Designing a Minibinder for a PqqD Family Protein

The target is a PqqD family protein from Microbacterium esteraromaticum, or possibly one domain of it. Its binding site spans a largely hydrophobic patch among its helices and a neighbouring group of strands and loops.

Target sequence: MSDTLHPHPLCGVFDDGAELYVARLPDGPILALDEVSALIWRSAAYGSRADVVARVVEATGEAPEAVRPYIDAFLDDLVSRGLLVVTPGV

Starting minibinder, 84 residues: MKKLANSLKNLPKAMEIKEKNLSVKSLSKLIAKVKKKIKELDAASPKEGDEITQQFKQNQEEMLEFLEQKLEEQKRKERKKKNQ

In silico complex, binder last:
């Protein structure tokens, strides 16, 4: 059983495939995501932390245990900023 | 595995969240892109019955409103700075 993530309802997102900007509305800072951070965001939209790790491993060829701590920290940061919401797993 | 593979040699740095303090000019360019996206969403699904497209369009409209507020704030900051 694992938690899933999705964008916070008050998170504004602009994604045209080349540029990804997010902001917690109405008064949060504009944040730019690129390359790996954009991959993580797109993978985390209605996915689990395991799904995100799998996508990053697939894209990079790195071992899951090498990347997982960094991915967990990044996702926690997005949650703390009010950009992602964790839905507890069943 | 072209650009992404190169970024992953520096994974911690590639995962940094970058706060953008956009100029009036940069905000205007971003707003134009968001407006273009809204027009594209309208053209792709003009009917209200397409819930997925309506949801994306509403998110873009909310983002547009937010960006226009940021643009107004930035104009005031740049005018105030110029007057000093």

At the outset, binder helices 1 and 2 lie against target helix residues including V36, A59, Y70 and F74. The binder loop that follows forms backbone hydrogen bonds with target I30 and A32. Binder helix 3 covers target F14 and Y21, and helix 4 runs past target V13, A23 and L25.

All structures and outcomes here are computed, with each verdict resting on a predicted interface's score and not on an experiment. Each candidate is made from, and compared with, the best design so far, called the current lead. Substitutions always refer to the binder.

1. L4F outperforms the starting design in silico. Leucine in binder helix 1 touches target E35 and A59. Phenylalanine keeps both, reaches V36 and T60 as well, and gains a backbone hydrogen bond with A59. The larger ring probably covers this surface more fully. The candidate becomes the current lead.

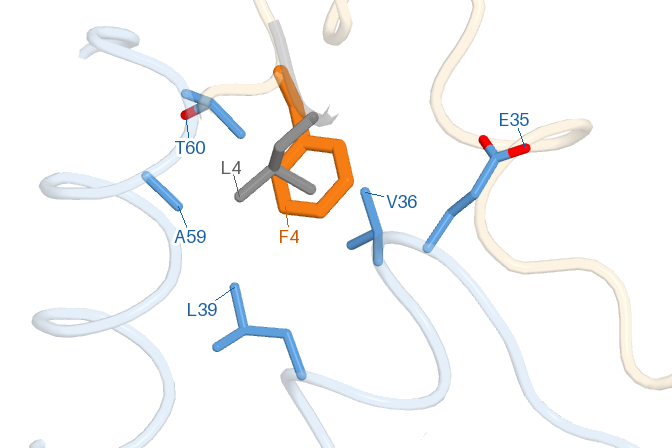
L4F beside target E35, V36, A59 and T60, with the old side chain in gray, the new one in orange and target residues in blue. Only one of the repeated predictions is pictured each time, with dashes for its possible hydrogen bonds; the text follows the consensus of the predictions, so the two can differ.

2. With N59Q and E62N, both in helix 4, computed binding goes up. Binder N59 donated a hydrogen bond to the backbone of target C11; glutamine instead rests against target P7 and V13, with a main-chain bond to V13. Binder E62 only grazed target L25, whereas asparagine contacts C11 and L25 and bonds to the backbone of P9 and C11. A neutral amide, able to donate and accept, plausibly suits exposed backbone better than a carboxylate. Neither substitution is tested alone, and both are carried forward.

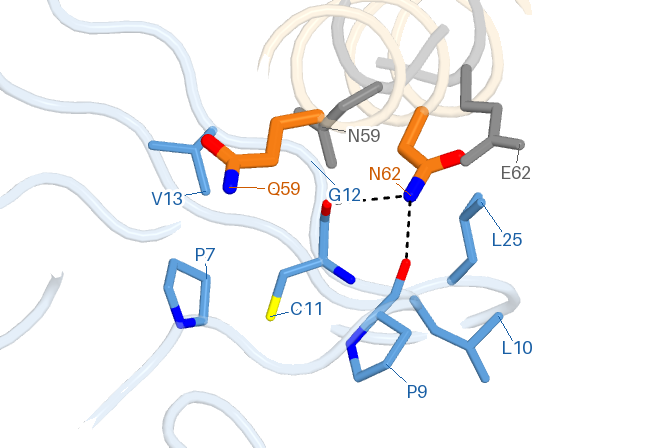
N59Q and E62N with target P7, P9, C11, V13 and L25.

3. N6K leaves computed binding essentially unchanged. The helix 1 asparagine just brushes target T60 and E62, and lysine brushes only the latter. No salt bridge forms, suggesting that the position is too peripheral to exploit the nearby acid. The current lead stands.

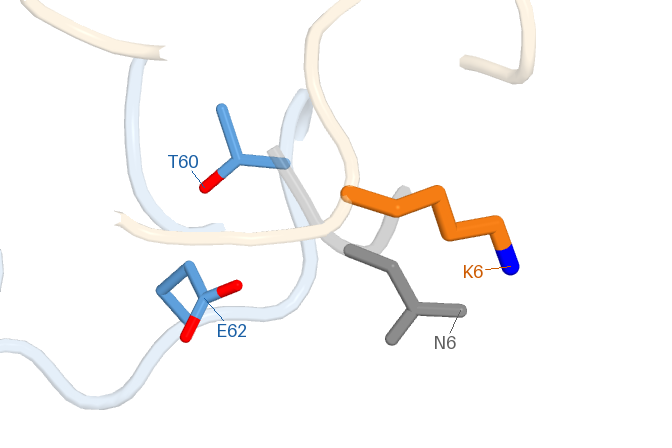
N6K near target T60 and E62.

4. K70Q is predicted to be tolerated, without improvement. Lysine in helix 4 has only marginal contact with target G28 and I30, and glutamine has no lasting contact. Binder K20 also loses its packing against target I30. Little appears to depend on position 70 in this design, and the substitution is not kept.

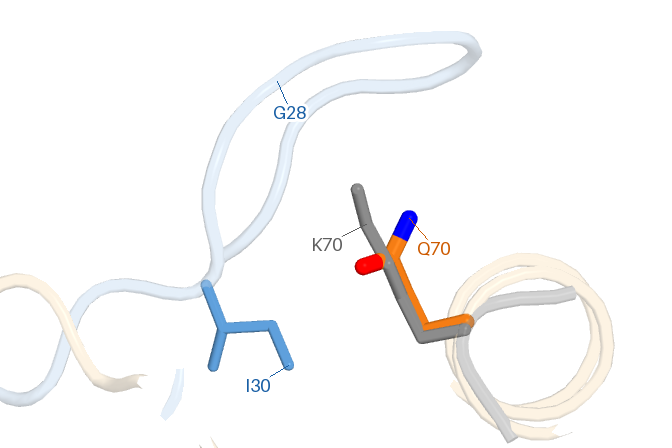
K70Q near target G28 and I30.

5. The candidate with E16G, I17M and Q60N is a poorer predicted binder and is discarded. In the binder loop, G16 keeps a backbone bond to target S37 and adds one to D34, while M17 exchanges target L31 for L33 and L78. In helix 4, the shorter N60 loses glutamine's hydrogen bond to the target V13 backbone. Binder A14 also parts from target V36. The shortened amide or a more flexible loop could be responsible.

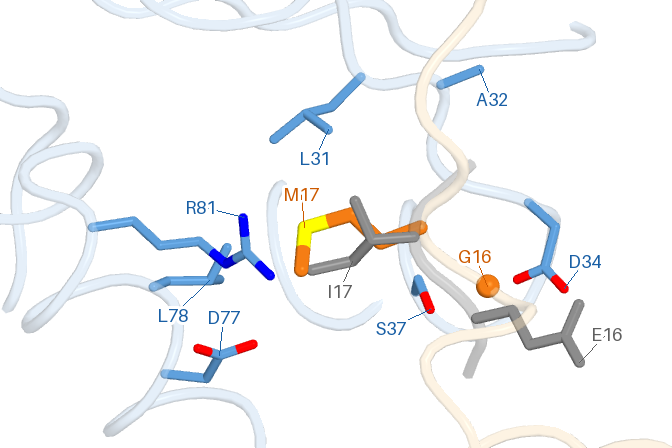
I17M and E16G among target L31, D34, S37, L78 and R81.

6. N6T with I17M ranks about level with the current lead, which is retained. Threonine stays at the fringe of target T60 and E62. Methionine again keeps target F74 and R81 while trading L31 for L33 and L78. This patch seems to accept either hydrophobic side chain, which points to E16G or Q60N as the likelier liability in candidate 5.

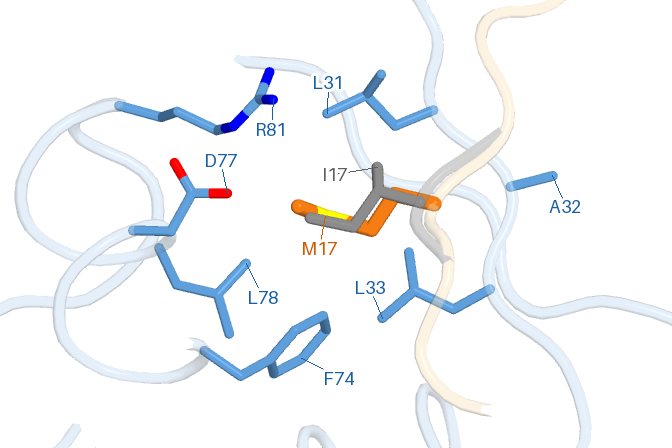
I17M with target L31, L33, F74, L78 and R81.

7. Together, L22V, L27A and L30Y underperform in silico and are dropped. Binder V22 settles against target I30, while A27 loses leucine's faint contact with it. Tyrosine still covers target F14 and Y21 and adds hydrogen bonds to target E19 and Y21. However, binder K20 loses its salt bridge to that glutamate and its packing against target A32, and binder E16 loses its bond to target S37. The new hydrogen bonds may come at the expense of the loop's fit.

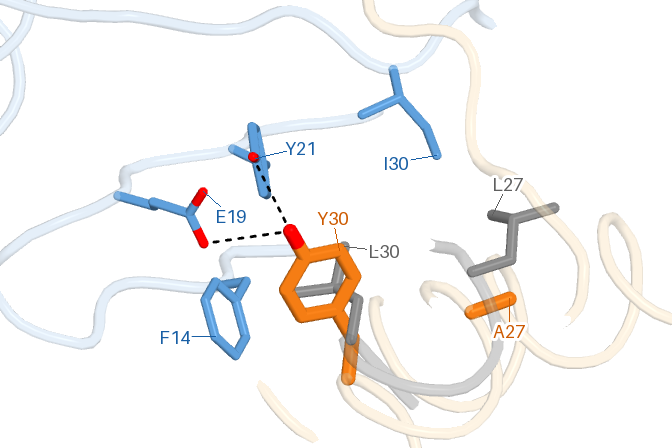
L30Y and L27A with target F14, E19, Y21 and I30.

8. A14G makes no clear difference by the score. Alanine in helix 2 touches target V36 and has backbone bonds with V36 and S37; glycine retains only the bond to S37. The methyl group's packing therefore seems dispensable. The current lead keeps alanine.

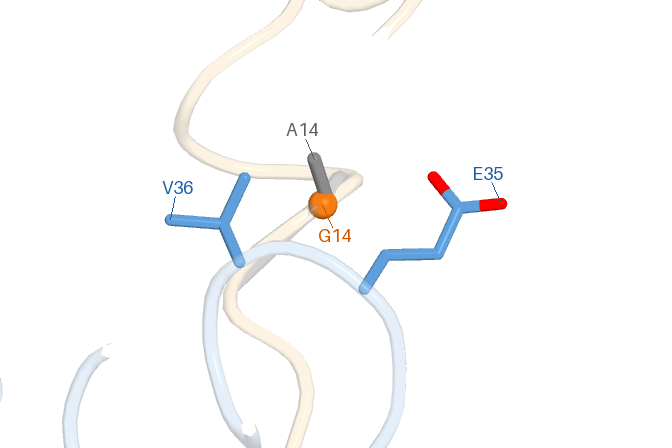
A14G beside target E35 and V36.

9. K33H is predicted to be damaging. Lysine in helix 3 lies against target F14 and forms a salt bridge with D16. Histidine preserves the ring contact but loses the bridge, probably because it is shorter and mostly uncharged. The bridge from binder K20 to target E19 also disappears, as does the contact of binder K37 with target F14. Lysine stays.

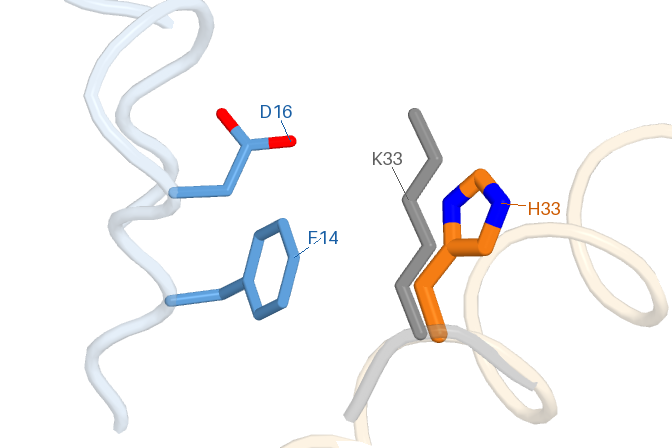
K33H with target F14 and D16.

10. Combining M1S, I17M and F66I gives a better predicted binder. The terminal serine merely skims target A59, and M17 contacts target L33, F74, D77, L78 and R81. In helix 4, phenylalanine spanned target A23, L25, G28 and I30, whereas isoleucine sits on A23, R24 and L25. Binder L67 now reaches target I30, and binder K70 bonds to the backbone of target D27 and G28. Removing the ring may let these neighbours approach. The neutral result with I17M in candidate 6 also points toward F66I, though nothing isolates it. All three substitutions enter the current lead.

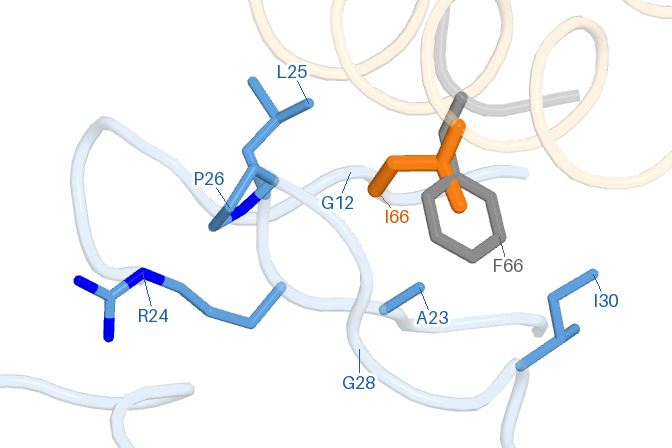
F66I with target A23, R24, L25, G28 and I30.

11. L11A, S45V and Q69G are predicted to be tolerated but bring no gain, and are not adopted. Alanine in helix 2 gives up leucine's contacts with target V67 and Y70, and binder M15 loses target F74. Position 45 remains off the interface, while G69 sheds only glancing contacts with target P26 and D27. The contacts do not explain why the lost hydrophobic packing costs so little.

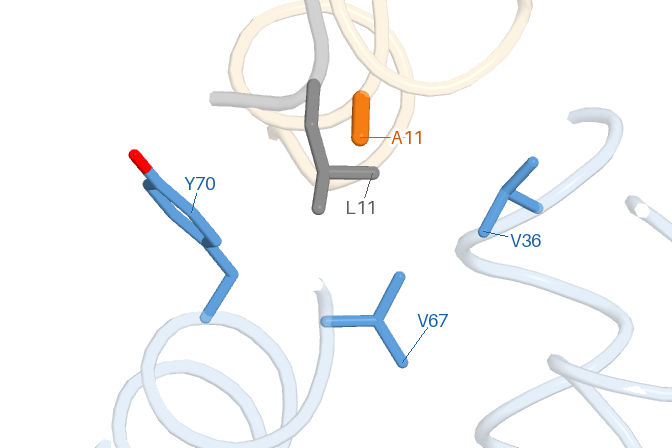
L11A near target V36, V67 and Y70.

12. Under M15V and L67V, computed binding goes down. Methionine in helix 2 extends among target V36, I40, Y70, I71 and F74, and valine falls short of Y70 and I71. In helix 4, V67 hardly reaches target I30, where leucine was well seated. Both substitutions shorten a hydrophobic side chain, so lost packing at either site could account for the result. Neither is kept.

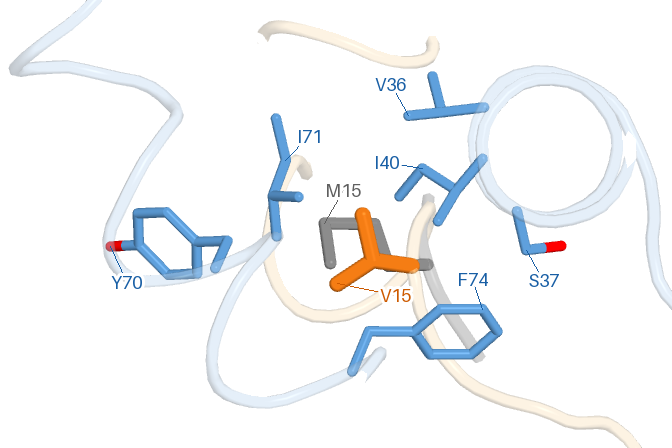
M15V among target V36, I40, Y70, I71 and F74.

13. The combination of A14G, I66Y and L67V is inferior by the score and is set aside. Tyrosine spreads over target A23, L25, P26, G28 and I30, bonding to the backbone of the last two. Meanwhile, G14 loosens from target V36, binder V67 loosens from target I30, and binder K20 loses its salt bridge as K33 switches from target D16 to E19. Since A14G alone was neutral earlier, the bulky ring or the shortened residue 67 is the more probable cause.

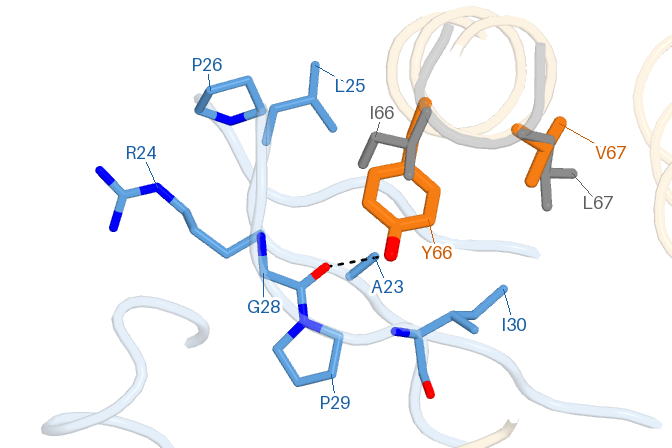
I66Y and L67V with target A23, L25, P26, G28 and I30.

14. N10E is neutral in silico. Neither side chain at this binder loop position maintains contact with the target. Nearby, binder L11 gains contact with target V36, and A14 gains backbone bonds with target V36 and S37, without evident benefit. The current lead is unchanged.

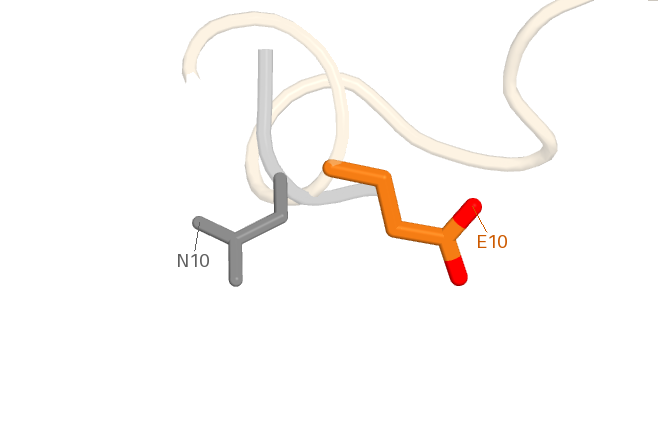
N10E, with no target residue close enough to be drawn.

15. A candidate carrying F4L, L27Y and L30D underperforms in silico and is rejected. F4L reverses the favorable substitution of candidate 1 and gives up target V36. Y27, like leucine, only skirts target I30. Aspartate at binder position 30 abandons target F14 and Y21, as might be expected of a short, charged group facing aromatic rings. Binder M15 also loses target V36 and I40. Poorer packing in both regions may contribute.

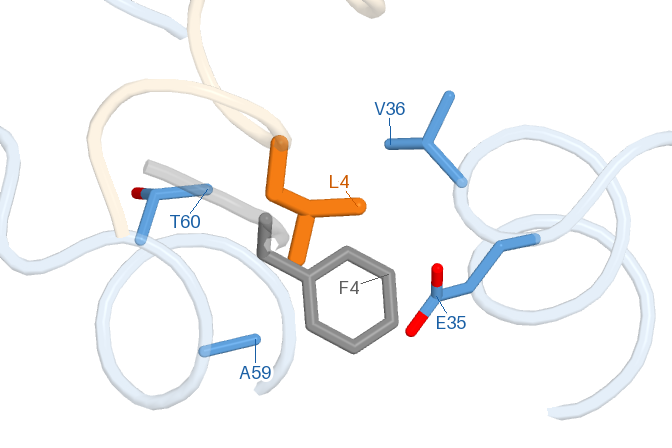
F4L beside target E35, V36, A59 and T60.

16. With P12A and M15F, computed binding holds steady. Alanine retains little of proline's contact with target Y70. Phenylalanine keeps methionine's partners on the target, V36, I40, Y70 and I71, and swaps F74 for V67. Binder K18 gains a salt bridge with target D34. The ring reaches residues that valine missed, suggesting that position 15 can use different large hydrophobic groups. The pair is not carried forward.

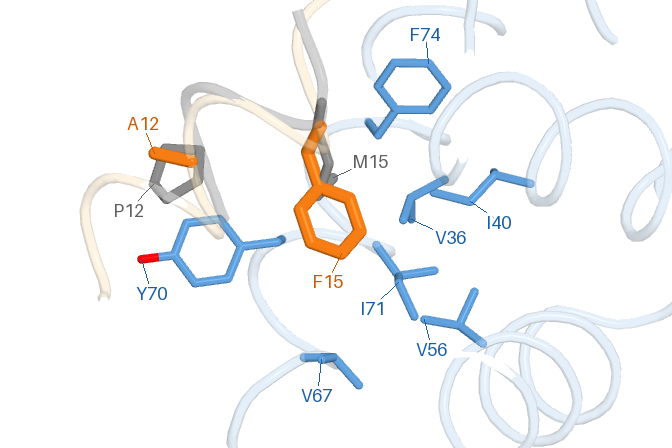
M15F and P12A with target V36, I40, V67, Y70, I71 and F74.

17. I66L is an equally good predicted binder, within the limits of the ranking, so isoleucine remains. Leucine keeps target A23 and L25 and replaces R24 with D27 and I30. Binder K70 loses its bond to target D27, while K18 gains a salt bridge with target D34. This surface apparently accommodates either aliphatic shape.

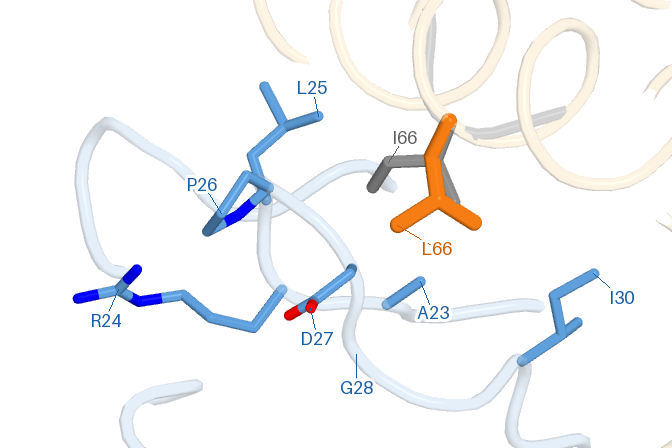
I66L with target A23, R24, L25, D27 and I30.

18. K3N, K18V and L30W yield a far poorer predicted binder, and none is kept. N3 loses only a light touch on target E35. Binder K18 paired its backbone with target A32, but V18 pairs with I30 instead and lies against Y21, I30 and A32. Tryptophan keeps target F14 and Y21 and extends to I30. In helix 2, binder L11, P12 and M15 lose target V67, Y70 and V36, respectively. The loop appears to slip along the target strand, displacing the helix. The branched valine or the bulky tryptophan might drive this shift, but their effects cannot be separated.

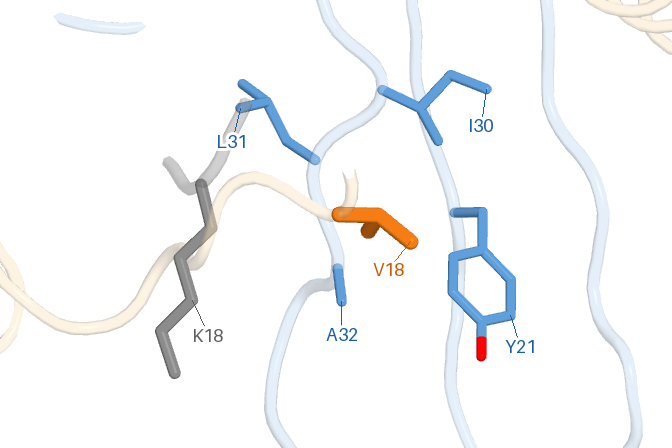
K18V with target Y21, I30, L31 and A32, with the old binder superimposed on the new pose.

The best design overall is candidate 10, which carries M1S, L4F, I17M, N59Q, E62N and F66I. It is far superior to the starting design by the score, and its interface is predicted with confidence.

Final sequence: SKKFANSLKNLPKAMEMKEKNLSVKSLSKLIAKVKKKIKELDAASPKEGDEITQQFKQQQENMLEILEQKLEEQKRKERKKKNQ

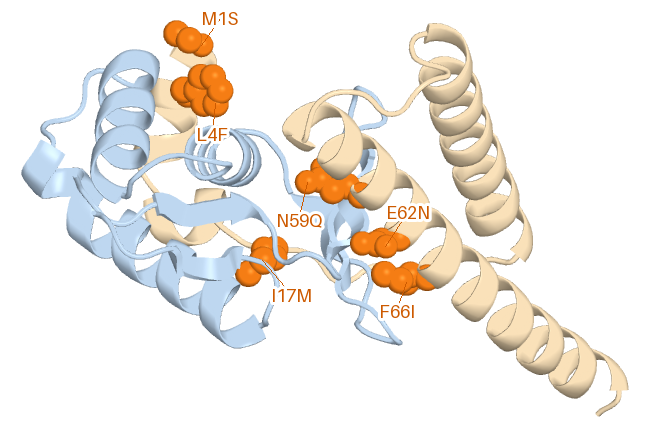
The whole final complex, with the target in pale blue, the binder in pale orange and side chains that differ from the start as orange spheres.

Against the target's helices, the predictions favor large hydrophobic side chains. Phenylalanine at binder position 4, covering target E35, V36 and A59, is the one gain traced to a single substitution. Position 15 suits methionine or phenylalanine, which reach target Y70 and I71, and position 17 accepts isoleucine or methionine against target F74 and R81.

Along the strands and loops, the predictions favor backbone hydrogen bonds supported by medium-sized aliphatic groups. Binder K18 and K20 pair with target A32 and I30, while Q59, Q60 and N62 engage the target backbone at P9, C11 and V13. Binder M63 packs alongside them, isoleucine or leucine at 66 covers target A23 and L25, and leucine at 67 reaches target I30. Leucine at binder position 30 suits target F14 and Y21, with lysines at 20 and 33 meeting target E19 and D16.

The predictions disfavor histidine at binder position 33. Less certainly, because these substitutions came in groups, they disfavor shorter side chains at 15, 60 and 67, glycine at 16, valine at 18, aromatic rings at 30 and 66, and aspartate at 30. Added contacts at one position tend not to raise computed binding when the loop's backbone pairing or the neighbouring salt bridges are disturbed.